Designing a minibinder for peptide-methionine (R)-S-oxide reductase

The target is peptide-methionine (R)-S-oxide reductase, possibly a single domain of it: MTQQKTEEEWRAVLTPEQFRVLRQKGTEMPYSGEYTKTREEGVYRCAGCQTPLYTSGTKFDACGWCSFYDAIPGAVGRHPDPDGHRVEIVCNACGGHLGHVFKGEGFGNPTDERHCVNSISLKFQPGDV

The starting binder: NMDKILREGFRLLMKRMKKALKKNPNASAQELYAIHQKEKAKIYKKYGLSEEEQKEFDKYPMP

Predicted starting complex, target first:
Amino acid sequence: MTQQKTEEEWRAVLTPEQFRVLRQKGTEMPYSGEYTKTREEGVYRCAGCQTPLYTSGTKFDACGWCSFYDAIPGAVGRHPDPDGHRVEIVCNACGGHLGHVFKGEGFGNPTDERHCVNSISLKFQPGDV
Amino acid sequence: NMDKILREGFRLLMKRMKKALKKNPNASAQELYAIHQKEKAKIYKKYGLSEEEQKEFDKYPMP
């Protein structure tokens, strides 16, 4: 017995833009994301399945999209793109597309990583973390 | 090589965009996008990027 939604079930509960990004691997326009400039403390959950993915403590300012240098342990999966250049990141619980992760950019954060995430893939829950 | 240019170029772009936002903290998304495109063009010129390399640079940082 599966506990995962079918794509039809996802389409019924997600907005069209959430579906396009989370399920169809779309990308939101730069600077358009709700969380691109957010600095408030809290937890970023998968917009599809509500799994906690990132905390505000790992968020940093990046160009055009929201960025994190680390994920909540076990929450985010990595899948190299077929072209071998970029690495997709997904919600491990539901497979929802989040964006891509980059290494070695030299921004000075603890992991030397940038999880570049579509804001539409996330729901922010404010609160002390 | 191109991997180094992508990382260095993106870091430079980010530095310039951080300066731009510091000057105008309330810039709209449209204003920031316009500045982003202008700064990208300077980076294309700095590294002498071909049209194909410009497309690669544009795609590189996207989620």

All structures and binding outcomes here are computer predictions, not measurements.

Does changing the binder's Met17 to Ala, Leu21 to Ile and His36 to Asn improve or worsen binding? It worsens predicted binding greatly, so the starting design remains the parent sequence. Met17 lay against the target's Cys63, Leu21 grazed its Lys37, and His36 hydrogen-bonded to its Tyr31. The variant cannot be placed reliably on the target, and no single substitution can be blamed.

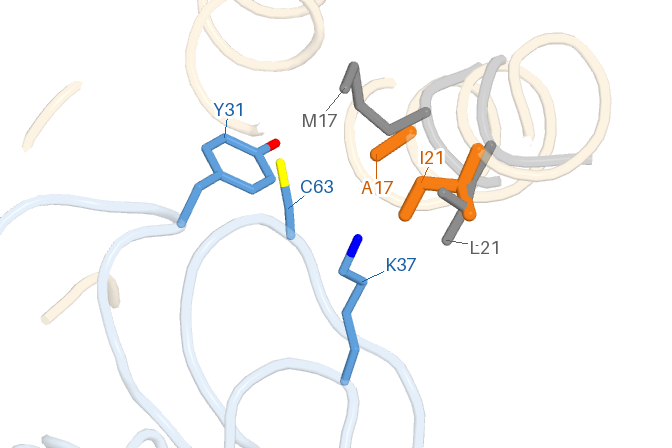
Met17 to Ala and Leu21 to Ile, overlaid on the parent's pose near target Tyr31, Lys37 and Cys63, with old side chains gray, new ones orange and target residues blue. These views use one predicted model apiece and draw its polar contacts as dashes; the description keeps to bonds found in a majority of the models.

Does Ala29 to Asn with Tyr60 to His compromise recognition of the target? Yes, predicted recognition suffers. Asn29, in the second helix, adds hydrogen bonds to the target's Tyr31 backbone and Lys37. In the third helix, His60 still meets target Phe102 but lacks the tyrosine's hydrogen bond to Glu105. The binder's His36 also loses its bond to target Tyr31.

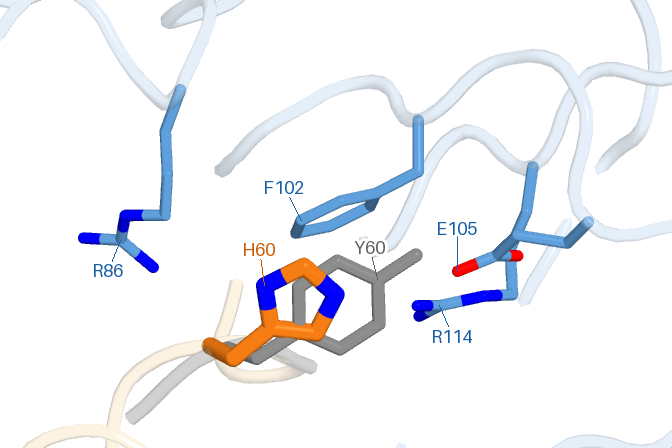
Tyr60 to His, with target Arg86, Phe102, Glu105 and Arg114.

True or false: Tyr60 to His with Met62 to Ser would cost some binding. True, the predicted loss is large. Ser62, in the tail, gives up methionine's contact with target Thr27 but adds a hydrogen bond to Arg86. His60 retains the bond to target Glu105 and gains a backbone bond to Arg114, so the contacts do not explain the drop.

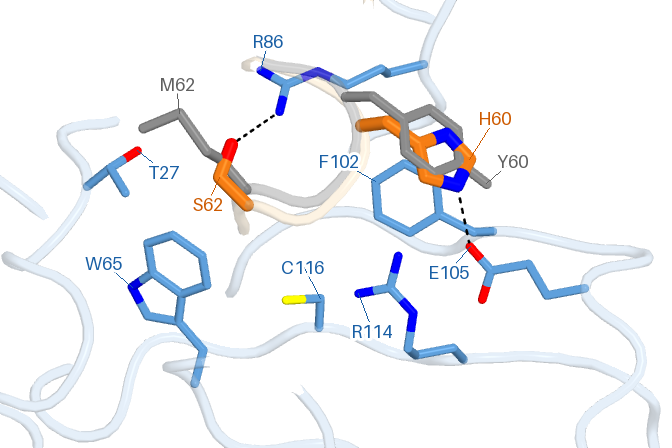
Met62 to Ser and Tyr60 to His, with target Thr27, Trp65, Arg86, Phe102, Glu105 and Arg114.

What's the verdict on Met62 to Ser alone? Neutral: modelled binding is about unchanged, and the parent sequence stays. Serine again trades target Thr27 for a bond to Arg86 while still touching Trp65. This suggests that the previous loss came from His60 or from the pairing.

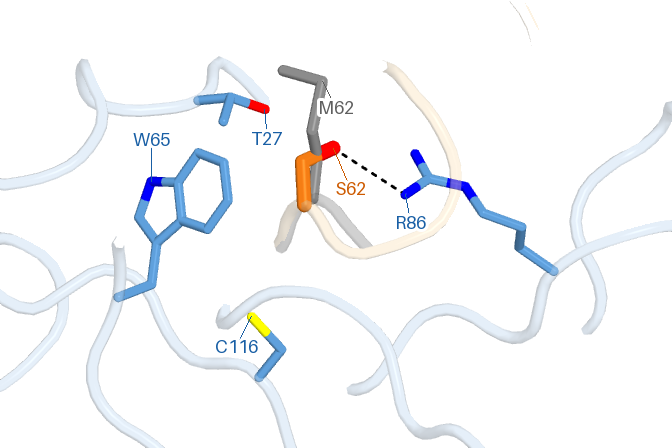
Met62 to Ser, with target Thr27, Trp65, Arg86 and Cys116.

Is Arg11 to Ile worth synthesizing for tighter binding? No, it is predicted to bind worse. From the first helix, arginine hydrogen-bonds to the backbone of target Glu105 and rests against Phe107. Isoleucine only touches Glu105, probably because it is shorter and its side chain cannot donate a hydrogen bond.

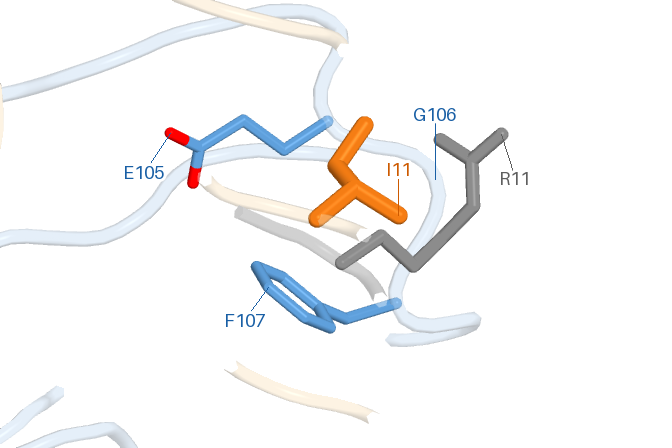
Arg11 to Ile, with target Glu105, Gly106 and Phe107.

Which binds more strongly, the parent sequence or a variant with Asn1 to Ser and Lys59 to Ala? The parent, according to the prediction. Position 1 makes no lasting contact either way. Ala59 keeps the backbone bond to target Arg86 and removes a nearby like charge, but no longer leans against that arginine. The lost contact may outweigh any electrostatic relief.

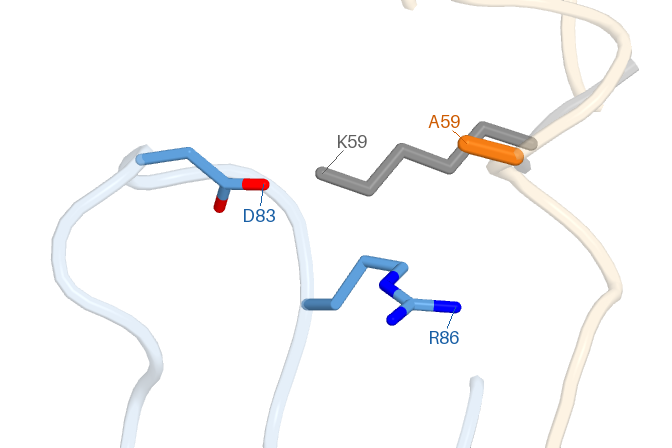
Lys59 to Ala, with target Asp83 and Arg86.

Does Tyr60 to His alone improve or worsen binding? It sharply worsens predicted binding. Histidine stays against target Phe102 but misses the bond to Glu105, and the binder's Pro61 loses its backbone bond to target Arg114. Tyrosine's longer reach may suit this parent, although the Glu105 bond cannot be the whole story: the His60 and Ser62 variant kept it and still fared badly.

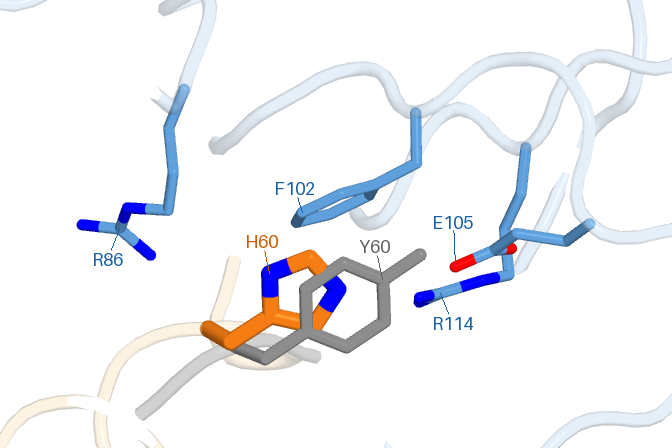
Tyr60 to His, with target Arg86, Phe102, Glu105 and Arg114.

Do Leu21 to Glu, Glu56 to Arg and Pro61 to Val together compromise recognition? No, predicted recognition improves, and this variant becomes the parent sequence. Where leucine only grazed target Lys37, Glu21 forms a salt bridge with it and hydrogen-bonds to Tyr31. Arg56 reaches target His85, which glutamate did not steadily contact. Val61 makes only glancing contact, and the backbone bond to target Arg114 shifts to the binder's Tyr60. The charge pairing plausibly helps, but none of these substitutions is tested alone.

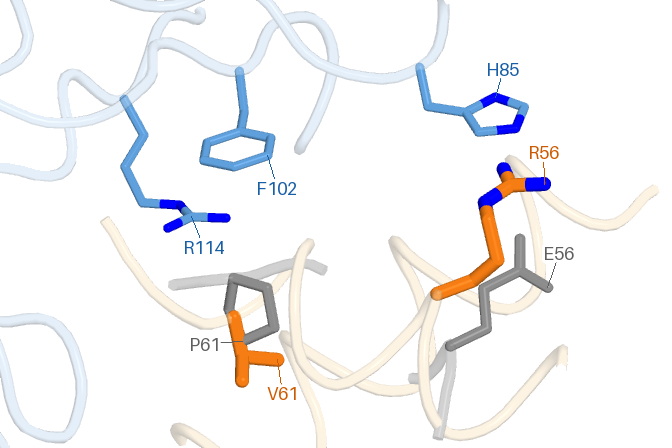
Pro61 to Val and Glu56 to Arg, with target His85, Phe102 and Arg114.

True or false: His36 to Leu with Met62 to Trp would cost some binding. True, and the computed cost is heavy. In the new parent, His36 nestles among the target's Pro30, Tyr31, Cys63 and Trp65, whereas leucine keeps only Pro30. Trp62 adds contact with target Pro30, but the binder's Leu13 and Met17 leave target Cys63. Either the lost ring or the bulkier tail could be responsible.

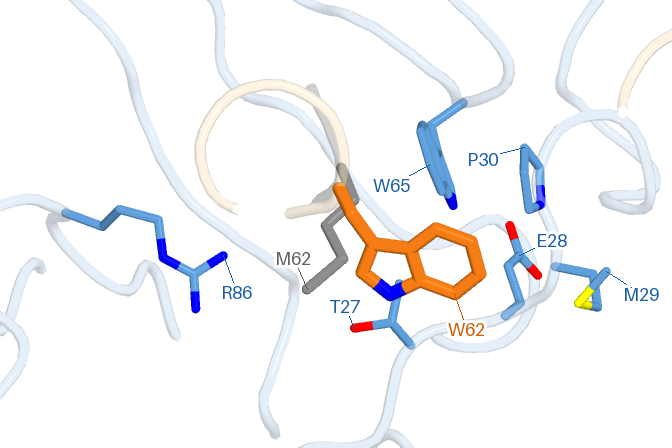
Met62 to Trp, with target Thr27, Pro30, Trp65 and Arg86.

What's the verdict on Phe10 to Asn with Tyr60 to Leu? Unfavorable, with weaker predicted binding. Phe10 fits against the target's Cys63, Glu105, Phe107 and Arg114, while the small, polar asparagine merely brushes Glu105 and Arg114. Leu60 still meets target Phe102, but its side chain cannot hydrogen-bond to Glu105. Losing either aromatic residue could matter.

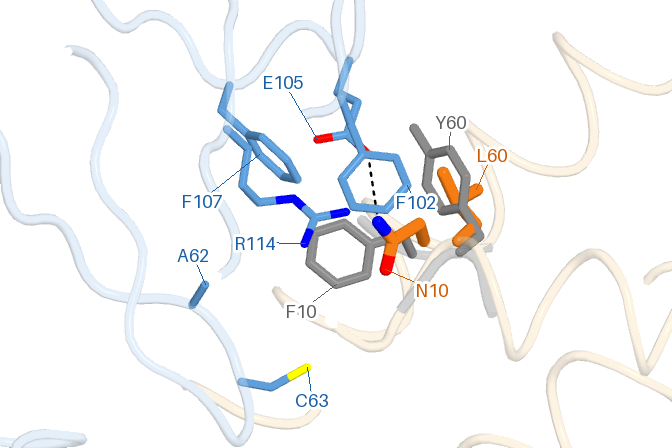
Tyr60 to Leu and Phe10 to Asn, with target Cys63, Phe102, Glu105, Phe107 and Arg114.

Is Leu32 to Ala worth synthesizing for tighter binding? Probably not; predicted binding looks unchanged, and the parent sequence is kept. Alanine still touches target Tyr31, although the binder's Ala29 loses contact with that tyrosine and Glu21 loses its bond to it. Leucine's extra bulk seems dispensable.

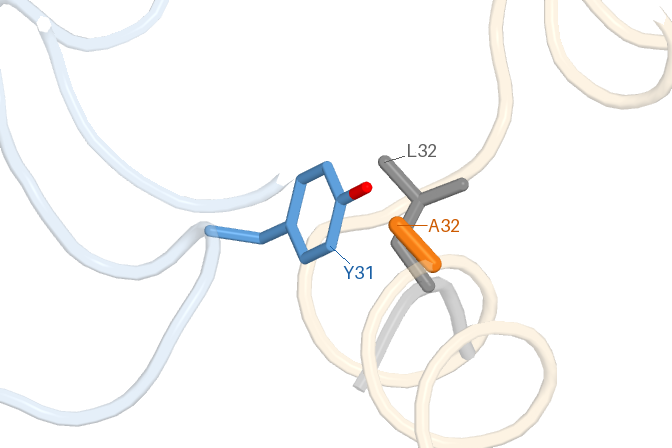
Leu32 to Ala, with target Tyr31.

Which binds more strongly, the parent sequence or a variant with Lys18 to Asn, Glu21 to Met and His36 to Val? The parent, by a wide predicted margin. Asn18 drops a faint contact with target Asp61. Met21 lies against target Tyr31 but cannot form the salt bridge to Lys37. Val36 only skims target Tyr31 and Cys63, perhaps too short to fill histidine's place. The blame cannot be divided among them.

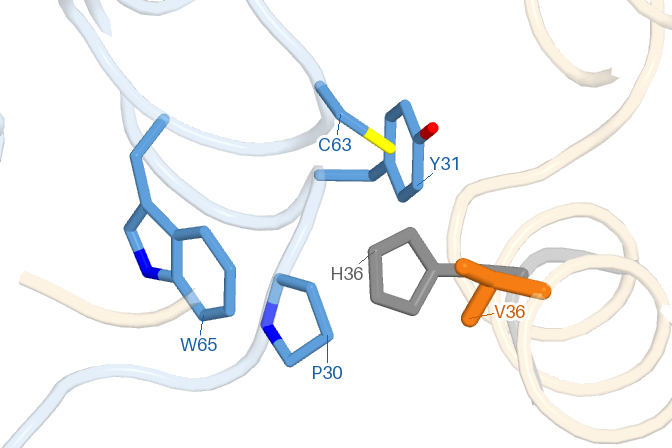
His36 to Val, with target Pro30, Tyr31, Cys63 and Trp65.

Does Lys59 to Thr improve or worsen binding? Neither; it looks neutral in the model and is not carried forward. Unlike alanine earlier, threonine preserves the close fit against target Arg86 as well as the backbone bond. Some side-chain bulk therefore seems more useful here than a positive charge.

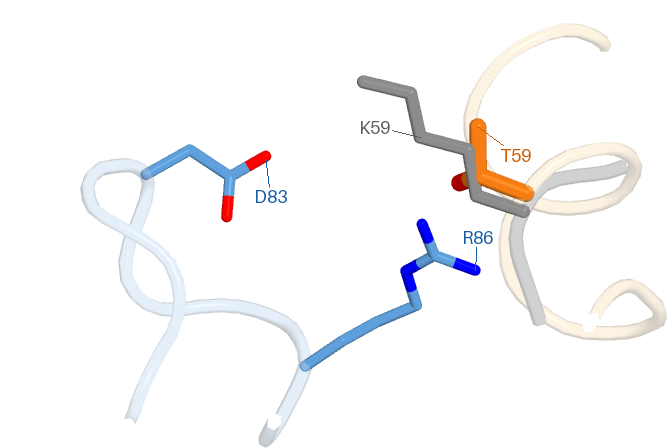
Lys59 to Thr, with target Asp83 and Arg86.

Does Leu32 to Met with Pro63 to Leu compromise recognition? Yes, predicted recognition is badly compromised. Met32 touches target Tyr31 as leucine did. The terminal Pro63 tucks against the target's Thr27, Trp65, Cys116, Val117 and Asn118. Leu63 gains Gly99 and a backbone bond to Arg86 but loses Val117, and the binder's Met62 leaves target Thr27. Proline's rigid ring may seat the tail better, though this pair cannot establish that.

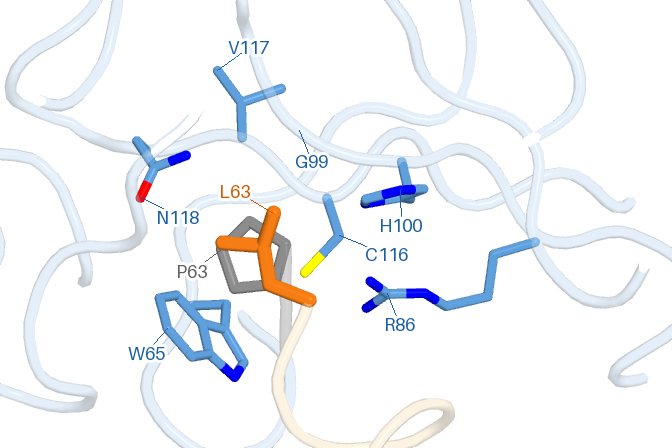
Pro63 to Leu, with target Trp65, Arg86, Gly99, Cys116, Val117 and Asn118.

True or false: Tyr60 to His would cost the current parent some binding. False; it gains predicted binding and becomes the new parent sequence. His60 retains tyrosine's contact with target Phe102 and its bonds to Glu105 and Arg114, while the binder's Lys18 settles against target Asp61. Contacts alone do not explain the reversal, which must somehow involve the Glu21, Arg56 and Val61 background, perhaps because replacing the neighboring proline loosens the backbone.

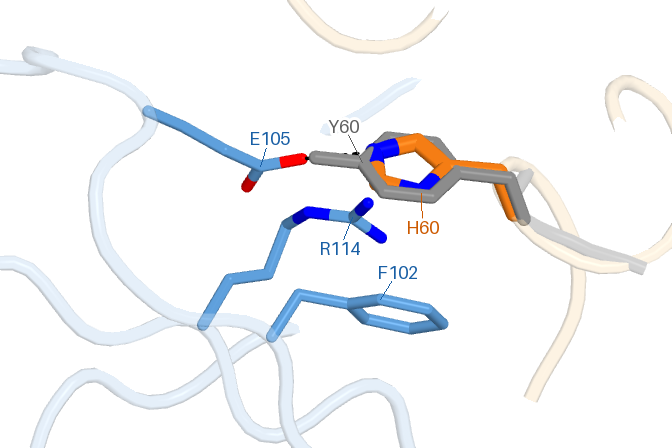
Tyr60 to His, with target Phe102, Glu105 and Arg114.

What's the verdict on Leu32 to Arg, Tyr33 to Asn and Met62 to Leu? Unfavorable, with much weaker predicted binding. Arg32 brings a positive charge beside target Lys37, which may repel it. Asn33 keeps target Pro30 but loses tyrosine's contact with Met29. Leu62 gives up target Thr27, though serine did so earlier without evident harm, making the second-helix substitutions the likelier causes.

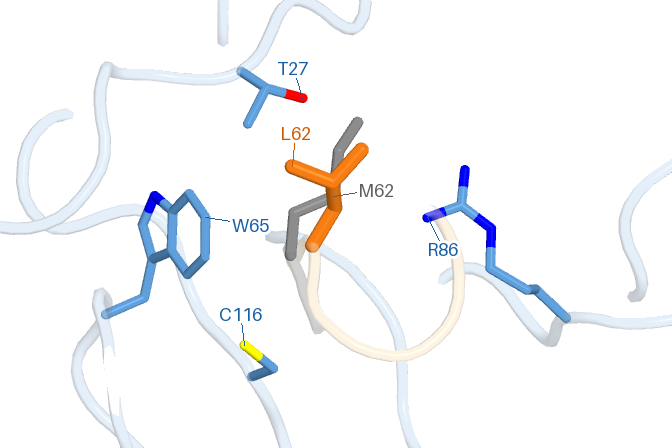
Met62 to Leu, with target Thr27, Trp65, Arg86 and Cys116.

Is Met14 to Ala with Met62 to Ser worth synthesizing for tighter binding? Yes, likely so: predicted binding improves, and both substitutions are kept. Ala14 still touches target Ala62 and Phe107 but leaves Cys63, and the binder's Phe10 now reaches target Ala62. Ser62 keeps target Trp65 and releases Thr27, to which the binder's Pro63 regains a backbone bond. Smaller side chains may let their neighbors settle closer, but neither substitution is tested alone in this parent.

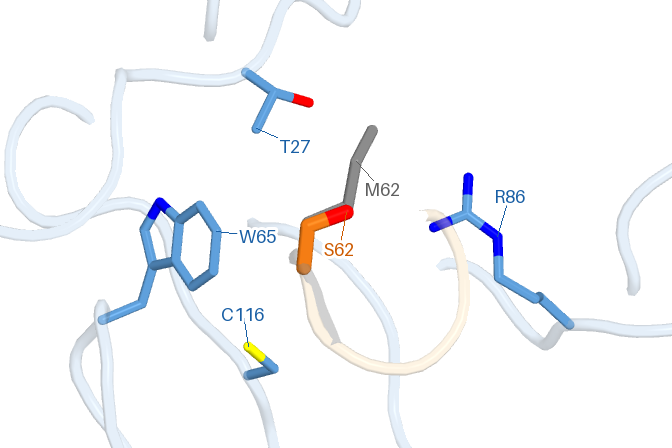
Met62 to Ser, with target Thr27, Trp65, Arg86 and Cys116.

This last variant is the best overall, predicted to bind far better than the start and with a confidently modelled interface. It carries Ala14, Glu21, Arg56, His60, Val61 and Ser62: NMDKILREGFRLLAKRMKKAEKKNPNASAQELYAIHQKEKAKIYKKYGLSEEEQKRFDKHVSP

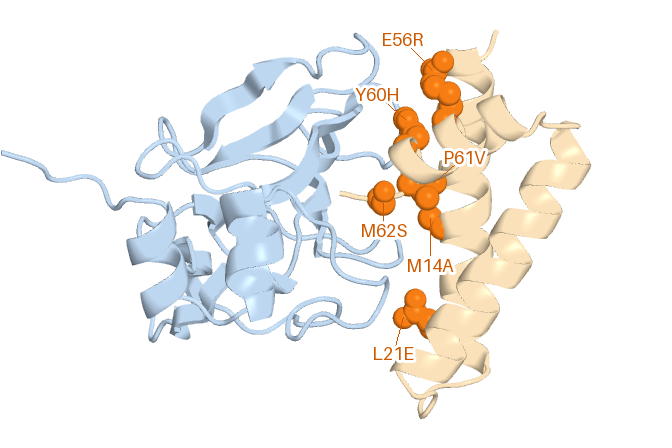
The final complex, with the target pale blue, the binder pale orange and side chains that differ from the start as orange spheres.

What does this target want from a binder? In the first helix, the predictions favor an aromatic Phe10 against the target's Cys63, Phe107 and Arg114, a long hydrogen-bond donor at Arg11 for the target's Glu105 to Phe107 loop, and an acidic Glu21 facing target Lys37. In the second helix, they favor the rings of Tyr33 and His36 around target Pro30. Toward the tail, they favor Arg56 beside target His85, more bulk than alanine at 59 against target Arg86, a hydrogen-bonding ring at 60 for target Phe102 and Glu105, and Pro63 beside target Trp65. Binder positions 14, 32 and 62 can be small.

The predictions disfavor replacing His36, swapping Arg11 for a short hydrophobic residue, placing positive charge near target Lys37, and using His60 without the substitutions that preceded its gain. Many of these preferences rest on combined substitutions, so the role of any one residue remains an inference.